# Side-chain edits in a minibinder against stromal cell derived factor 2 like 1

The target is stromal cell derived factor 2 like 1, from Deuterostomia.

Target sequence: MRGGCRLLPVLLLCGLCGGREPAPGAVTCGSVLKLLNTRHSVRLHSHEVKYGSGSGQQSVTGVEASDDANSYWRIRGRTDGSCQRGTPVKCGQAIRLTHVNTGKNLHTHHFPSPLSNNQEVSAFGDDGEGDDLDIWIVQCSGTHWEREDAVRFKHVGTEVFLSITGEQYGHPIRGQREVHGMPTANHHNYWKAMEGVFIKPSTDLAKHDEL

Starting binder sequence: MSEKEELEEFEKELYEVAYALIEFGFEVTYYQESILDVYAELFVEQIELLSGEKLSEKEKELARRVYKEVAREYYQ

Modelled complex:
Amino acid sequence: MRGGCRLLPVLLLCGLCGGREPAPGAVTCGSVLKLLNTRHSVRLHSHEVKYGSGSGQQSVTGVEASDDANSYWRIRGRTDGSCQRGTPVKCGQAIRLTHVNTGKNLHTHHFPSPLSNNQEVSAFGDDGEGDDLDIWIVQCSGTHWEREDAVRFKHVGTEVFLSITGEQYGHPIRGQREVHGMPTANHHNYWKAMEGVFIKPSTDLAKHDEL
Amino acid sequence: MSEKEELEEFEKELYEVAYALIEFGFEVTYYQESILDVYAELFVEQIELLSGEKLSEKEKELARRVYKEVAREYYQ
């Protein structure tokens, strides 16, 4: 009956469960990370600047600064229960990418993008809740999304790939790259998981969201 | 036990859990001071999930402070 027992389950799960790990280097559900476009060496970014055209939603861009605090995205499942924390993300799995600082989800709809007239990509929703246009398939080879591998994100609703082709904005977001959806898989739509906090996989005893 | 004493005991638990999660539960691939608040929020979320506890606002603030202190020591 010590007063120090409220968090005992956390210690037990870390000590007992941490020794059994699935494939090291997998990207896991609940992890927070930056996403690098490998062709243009910019990281996926957003902040409270809305497009002046198209949807009028929060802009999503590519930035060169590797220390940009607005480039962190949370990996979540299609539904809150479909991607339990610490579970490796499978190739072909449907996910949401929630912008950490604004709580909006990576989103796309049939609007023209401002610079290239491709499909506009935006951040949408409130506190991690949005609509069915926030769902992306992780397209990769093998079984799981590995941190060292380049992957594509294919939008479920419109089948475009998250892409950058090099177009740059002027003031006030000068130097940032346009991010958009394209229908064709090519070298413009490869992304790597980069800087972040990765939740290590846990045993079956630790994977219940309700506990 | 008073509320102050309960919070002090909880703080001791938070230090133990912070070391455990940093060592065994998380992998931080890039440490920077400017994003430490984001990592501290992930810590709060993880301890609520794994413990089944729902923390008060005071307890969350304490947890964020404890995590940041431990992380600064551990990664630097």

All structures and binding effects described here are computed estimates that still require experimental confirmation.

## 1. V38L and E45Y

Both edits lie in the binder's second helix, where V38 rests against target V32 and V100, and E45 forms salt bridges with target R74 and R85. This mutant is predicted to bind much more loosely than the starting binder, which remains the working design. No reliable pose emerges. Losing the acid between two arginines may be costly, although the larger leucine could also crowd its site.

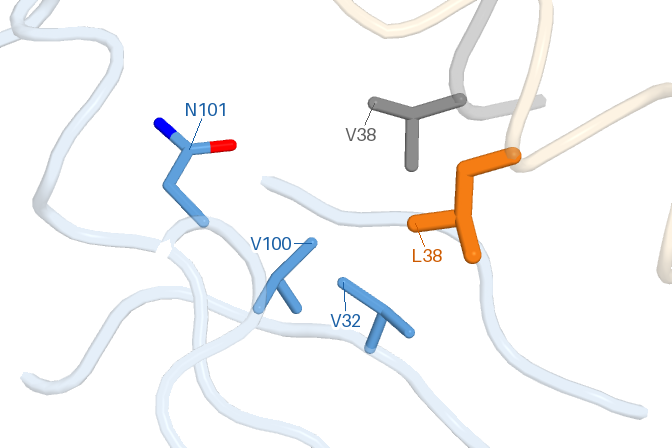
V38L is shown near target V32, V100 and N101, with the old side chain gray, the new one orange and target residues blue. Each close-up shows one of several predicted models, with close polar atoms joined by dashes; the text goes by what most predictions agree on, which may be fewer bonds.

## 2. L14R and Q46R

L14, in the binder's first helix, contacts target L7, while Q46, in the second, hydrogen-bonds to target R85. After these edits, the binder is expected to hold the target far more loosely than the working design does. Its placement is uncertain, but either arginine could be responsible: one puts charge into a hydrophobic contact, and the other faces a like charge.

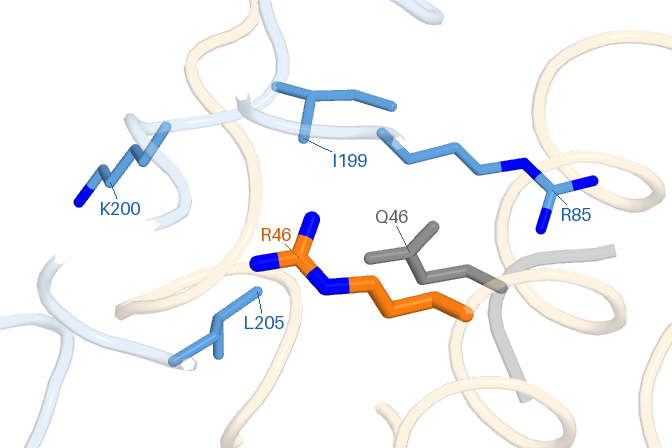
Q46R is shown with target R85, I199, K200 and L205.

## 3. E27Q and E45R

E27, on the binder's strand, forms a salt bridge with target R147 and a backbone hydrogen bond with target F198. E45 pairs with target R74 and R85. The mutant's predicted grip is much looser than before, and no dependable complex is obtained. Neutralizing one acid and reversing the other probably undermines the attraction to these arginines, though the two effects cannot be separated.

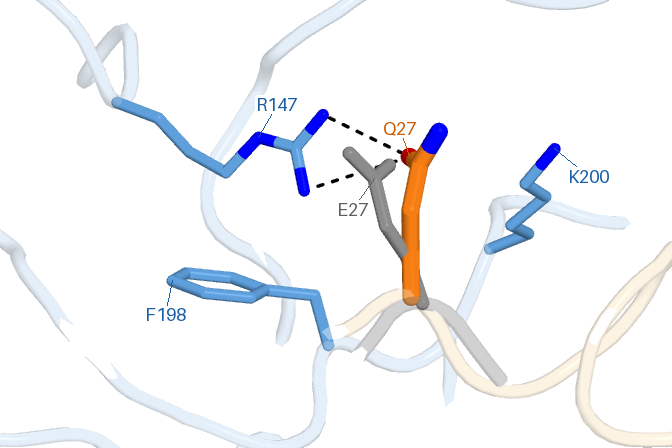
E27Q is shown with target R147, F198 and K200.

## 4. E13L and E53T

E13, in the binder's first helix, lies along target G4 to L7 and hydrogen-bonds to the backbone of R6 and L7. The binder's loop residue E53 forms a salt bridge with that same R6. The modelled complex binds about as tightly as the working design, which is retained.

L13 still touches target G4 and L7, and T53 touches R6, but their polar bonds are gone. Binder K54 gains a backbone hydrogen bond to R6, and binder F10 shifts from R6 to G3. This end of the target seems to accept alternative contacts.

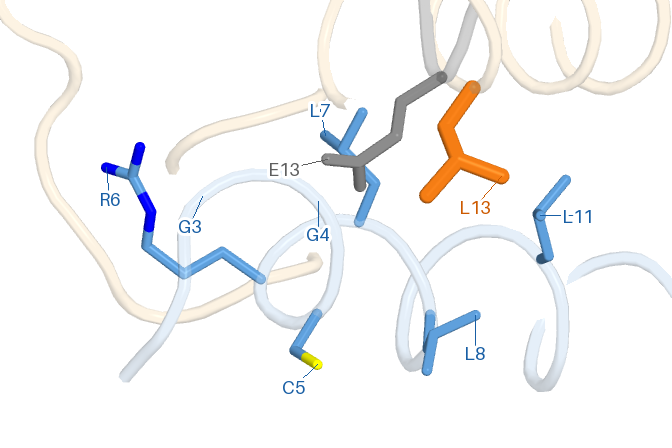
E13L is shown with target residues G3 to L8 and L11.

## 5. E27W

This single edit replaces the binder glutamate that pairs with target R147 and bonds through its backbone to target F198. The predicted outcome is a loss of affinity, with no trustworthy pose. Tryptophan cannot form the salt bridge, so the charge probably matters here, although the bulky ring may also disturb strand pairing.

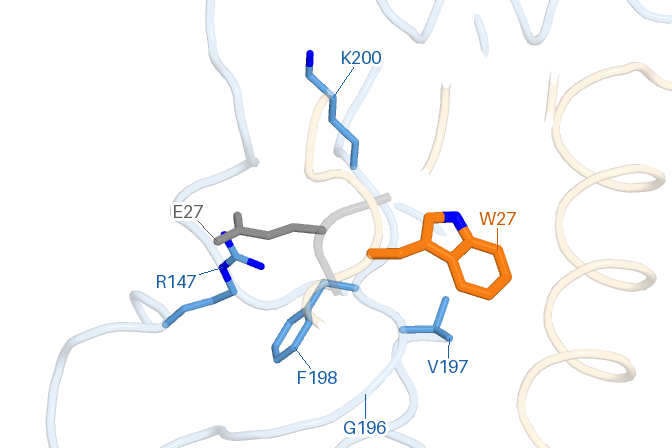
E27W is shown with target R147, G196, V197, F198 and K200.

## 6. I35W and S51V

In the binder's second helix, I35 sits against target Y72, whereas S51 only grazes target R6, L7, P9 and V10. This mutant is predicted to bind more loosely, and its position on the target is unresolved. Tryptophan may be too large beside Y72, but β-branched valine could also strain the end of the helix.

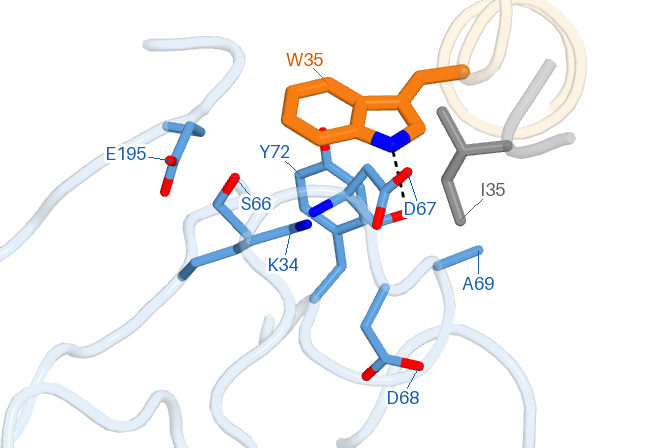
I35W is shown with target K34, S66 to A69, Y72 and E195.

## 7. Y30S and G52W

These edits affect two binder loops: Y30 leans on target E195, and G52 has no consistent target contact. After both, the binder is expected to hold on about as tightly as the working design, and neither edit is kept.

S30 hardly reaches E195, while W52 contacts and hydrogen-bonds to target H208. The binder also gains contacts with target K34, M194 and K200, but its first helix loses some with G4, R6 and L7. Gains and losses may roughly cancel.

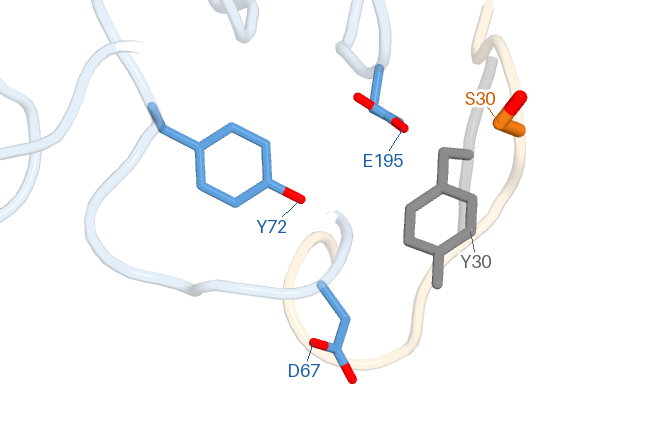
Y30S is shown with target D67, Y72 and E195.

## 8. E27Q and E45M

Both binder glutamates become neutral, E27 opposite target R147 and E45 opposite target R74 and R85. The computed grip is far looser than before, without a credible pose. Together with mutant 3, this suggests that removing the two acids is damaging even when no positive charge is introduced.

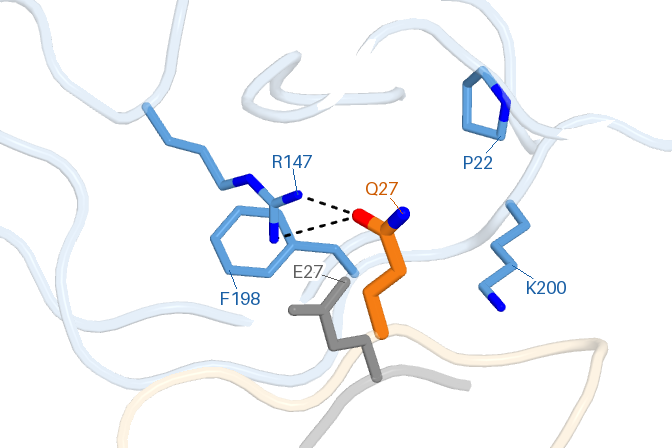
E27Q is shown with target P22, R147, F198 and K200.

## 9. F26L and Q32M

F26, on the binder's strand, covers target V197 and I199. Q32, in the following loop, touches target D67 and hydrogen-bonds to its backbone. The complex is predicted to bind less tightly than the working design, and its geometry is uncertain. Leucine may cover the hydrophobic patch less fully, while methionine lacks the hydrogen-bonding amide.

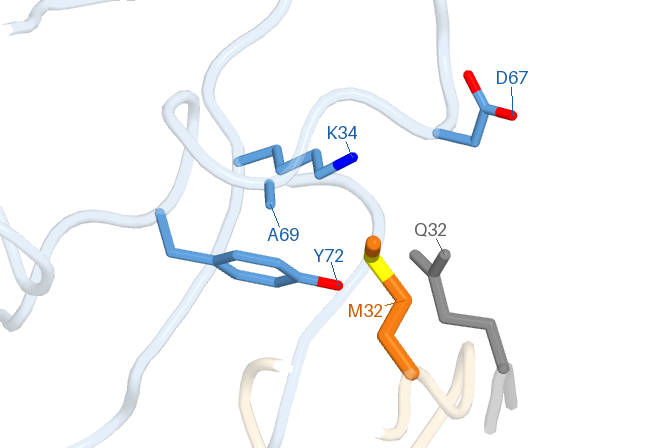
Q32M is shown with target K34, D67, A69 and Y72.

## 10. F24E and Q32I

F24, in the binder's first helix, only brushes target C14 and K200, while binder Q32 bonds to the backbone of target D67. The predicted outcome is a large loss of affinity, with no reliable placement. The amide at 32 is again lost, and a charge replaces the ring at 24. Either could contribute.

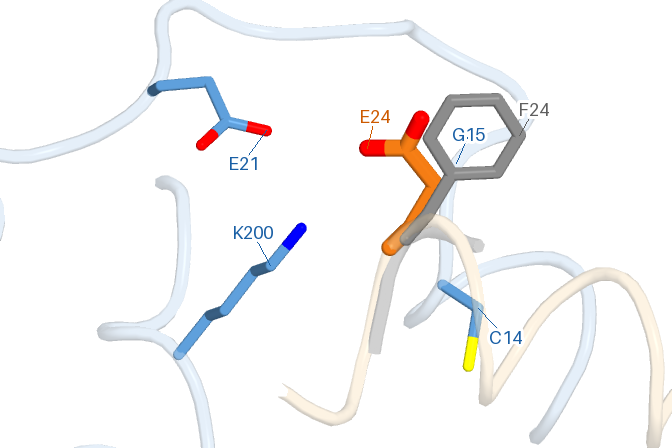
F24E is shown with target C14, G15, E21 and K200.

## 11. F10W and E45I

F10, in the binder's first helix, lies against target R6 and L7, and binder E45 bridges target R74 and R85. This mutant is predicted to bind much more loosely and yields no convincing complex. Four different replacements of E45 have now accompanied large losses. That implicates the acid, although each came with a second edit, here a bulkier ring.

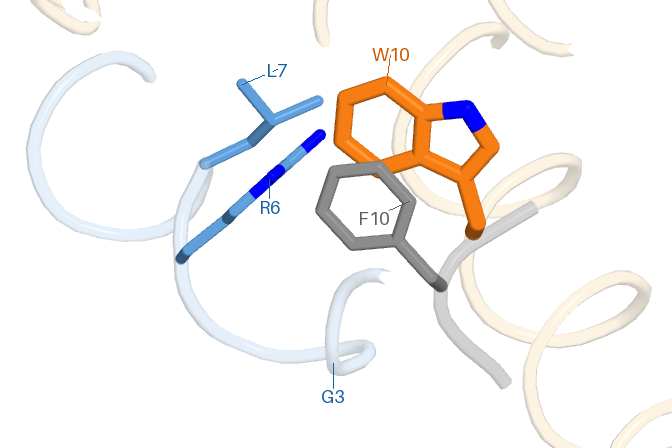
F10W is shown with target G3, R6 and L7.

## 12. F24Y and T29D

Binder F24 makes only glancing contact with target C14 and K200. T29, on the binder's strand, touches target F198 and bonds to the backbone of G196 through both its main chain and its hydroxyl. After these edits, the binder is expected to hold the target more tightly, and this mutant becomes the working design.

Y24 settles against target C14 and G18. D29 loses the hydroxyl's bond but keeps the backbone pairing and the F198 contact. Binder Y30 reaches target M194, and binder Q32 exchanges its bond to D67 for bonds to K34 and S66. Better aromatic packing or an extra acid near target R147 could explain the gain.

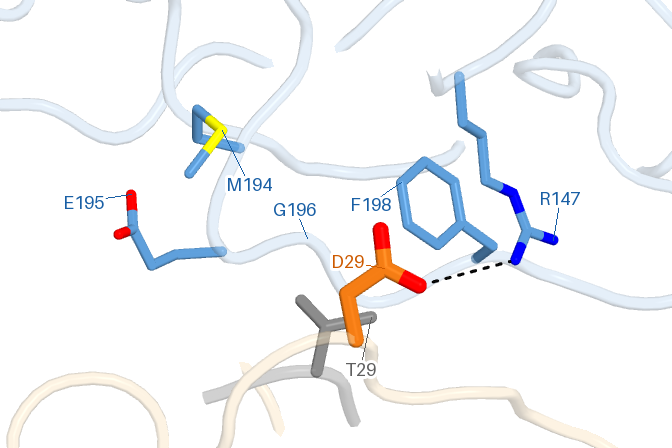
T29D is shown with target R147, M194, E195, G196 and F198.

## 13. L42F

L42, in the binder's second helix, nestles against target V32 and V197. The mutant's predicted grip is much looser than that of the working design, and no dependable pose is found. Since both side chains are hydrophobic, the likely problem is shape: a rigid ring may not fit where leucine does.

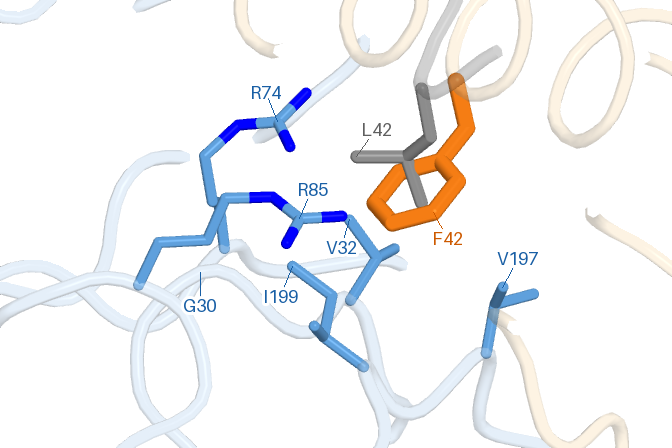
L42F is shown with target G30, V32, R74, R85, V197 and I199.

## 14. Q46E

Q46, in the binder's second helix, hydrogen-bonds to target R85. The modelled complex binds far more tightly than the working design, and the edit is carried forward.

E46 forms a salt bridge with R85, and binder L42 gains a backbone hydrogen bond to the same arginine. Glutamate and glutamine are nearly identical in size, so charge is the likely cause. This also fits the predicted loss with arginine here in mutant 2.

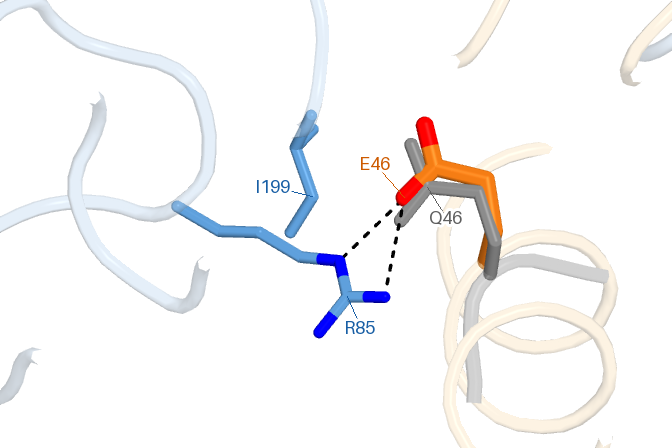
Q46E is shown with target R85 and I199.

## 15. E27K and E59F

Binder E27 forms a salt bridge with target R147 and pairs with the F198 backbone. E59, in the binder's third helix, forms a salt bridge with target R6. The predicted outcome is a large loss of affinity, so the working design stands.

K27 keeps the backbone bond and touches target K200, but F59 makes no lasting contact. The binder shifts, and its F10 and E13 lose contacts with target R6 and L7. Losing two salt bridges and placing lysine among basic residues probably accounts for the decline.

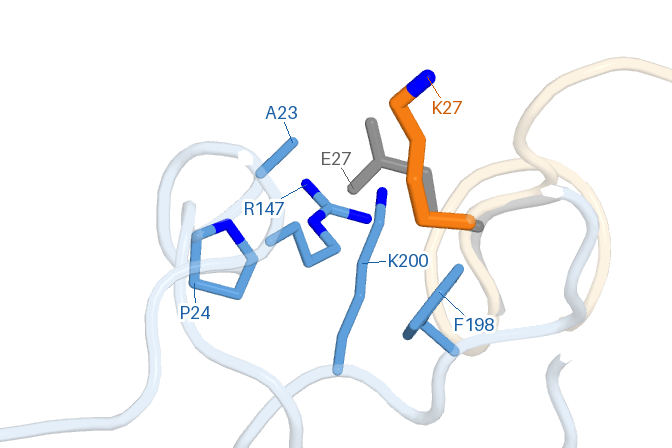
E27K is shown with target A23, P24, R147, F198 and K200.

## What the predictions favor

The best design is mutant 14, which carries F24Y, T29D and Q46E and is predicted to bind far more tightly than the starting binder.

Final binder sequence: MSEKEELEEFEKELYEVAYALIEYGFEVDYYQESILDVYAELFVEEIELLSGEKLSEKEKELARRVYKEVAREYYQ

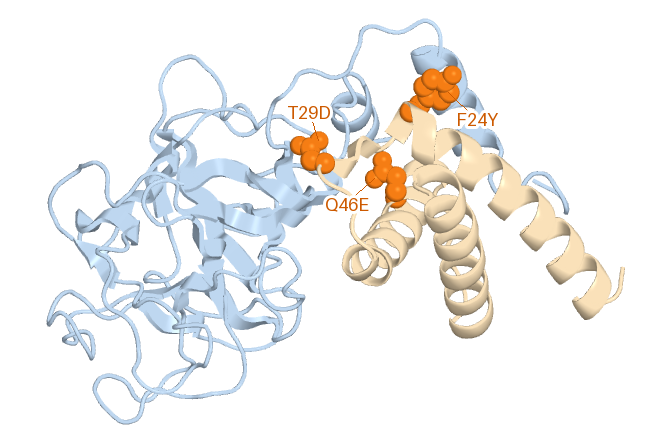
The whole final complex is shown with the target pale blue, the binder pale orange and the side chains that differ from the start as orange spheres.

The predictions chiefly favor acids facing the target's arginines. Binder E45 pairs with R74 and R85, E46 with R85, and E27 with R147, which D29 also reaches in the final model. Of the added acids, only E46 shows its benefit in isolation.

The binder's strand pairs with the backbone of target G196 and F198, while binder F26, V28, I35, Y39 and L42 supply hydrophobic cover around target V197. Binder F10, L14, V17, L21 and L50 provide similar cover along target L7 to C14. An aromatic residue at binder position 24 and a hydrogen-bonding one at 32 appear suitable, though that evidence comes from paired edits. Positions 13, 30, 52 and 53 seem more tolerant.

The predictions argue against removing the acids at binder positions 27 and 45, placing positive charge opposite the arginines, and introducing large rings at position 42 or, less certainly, 35.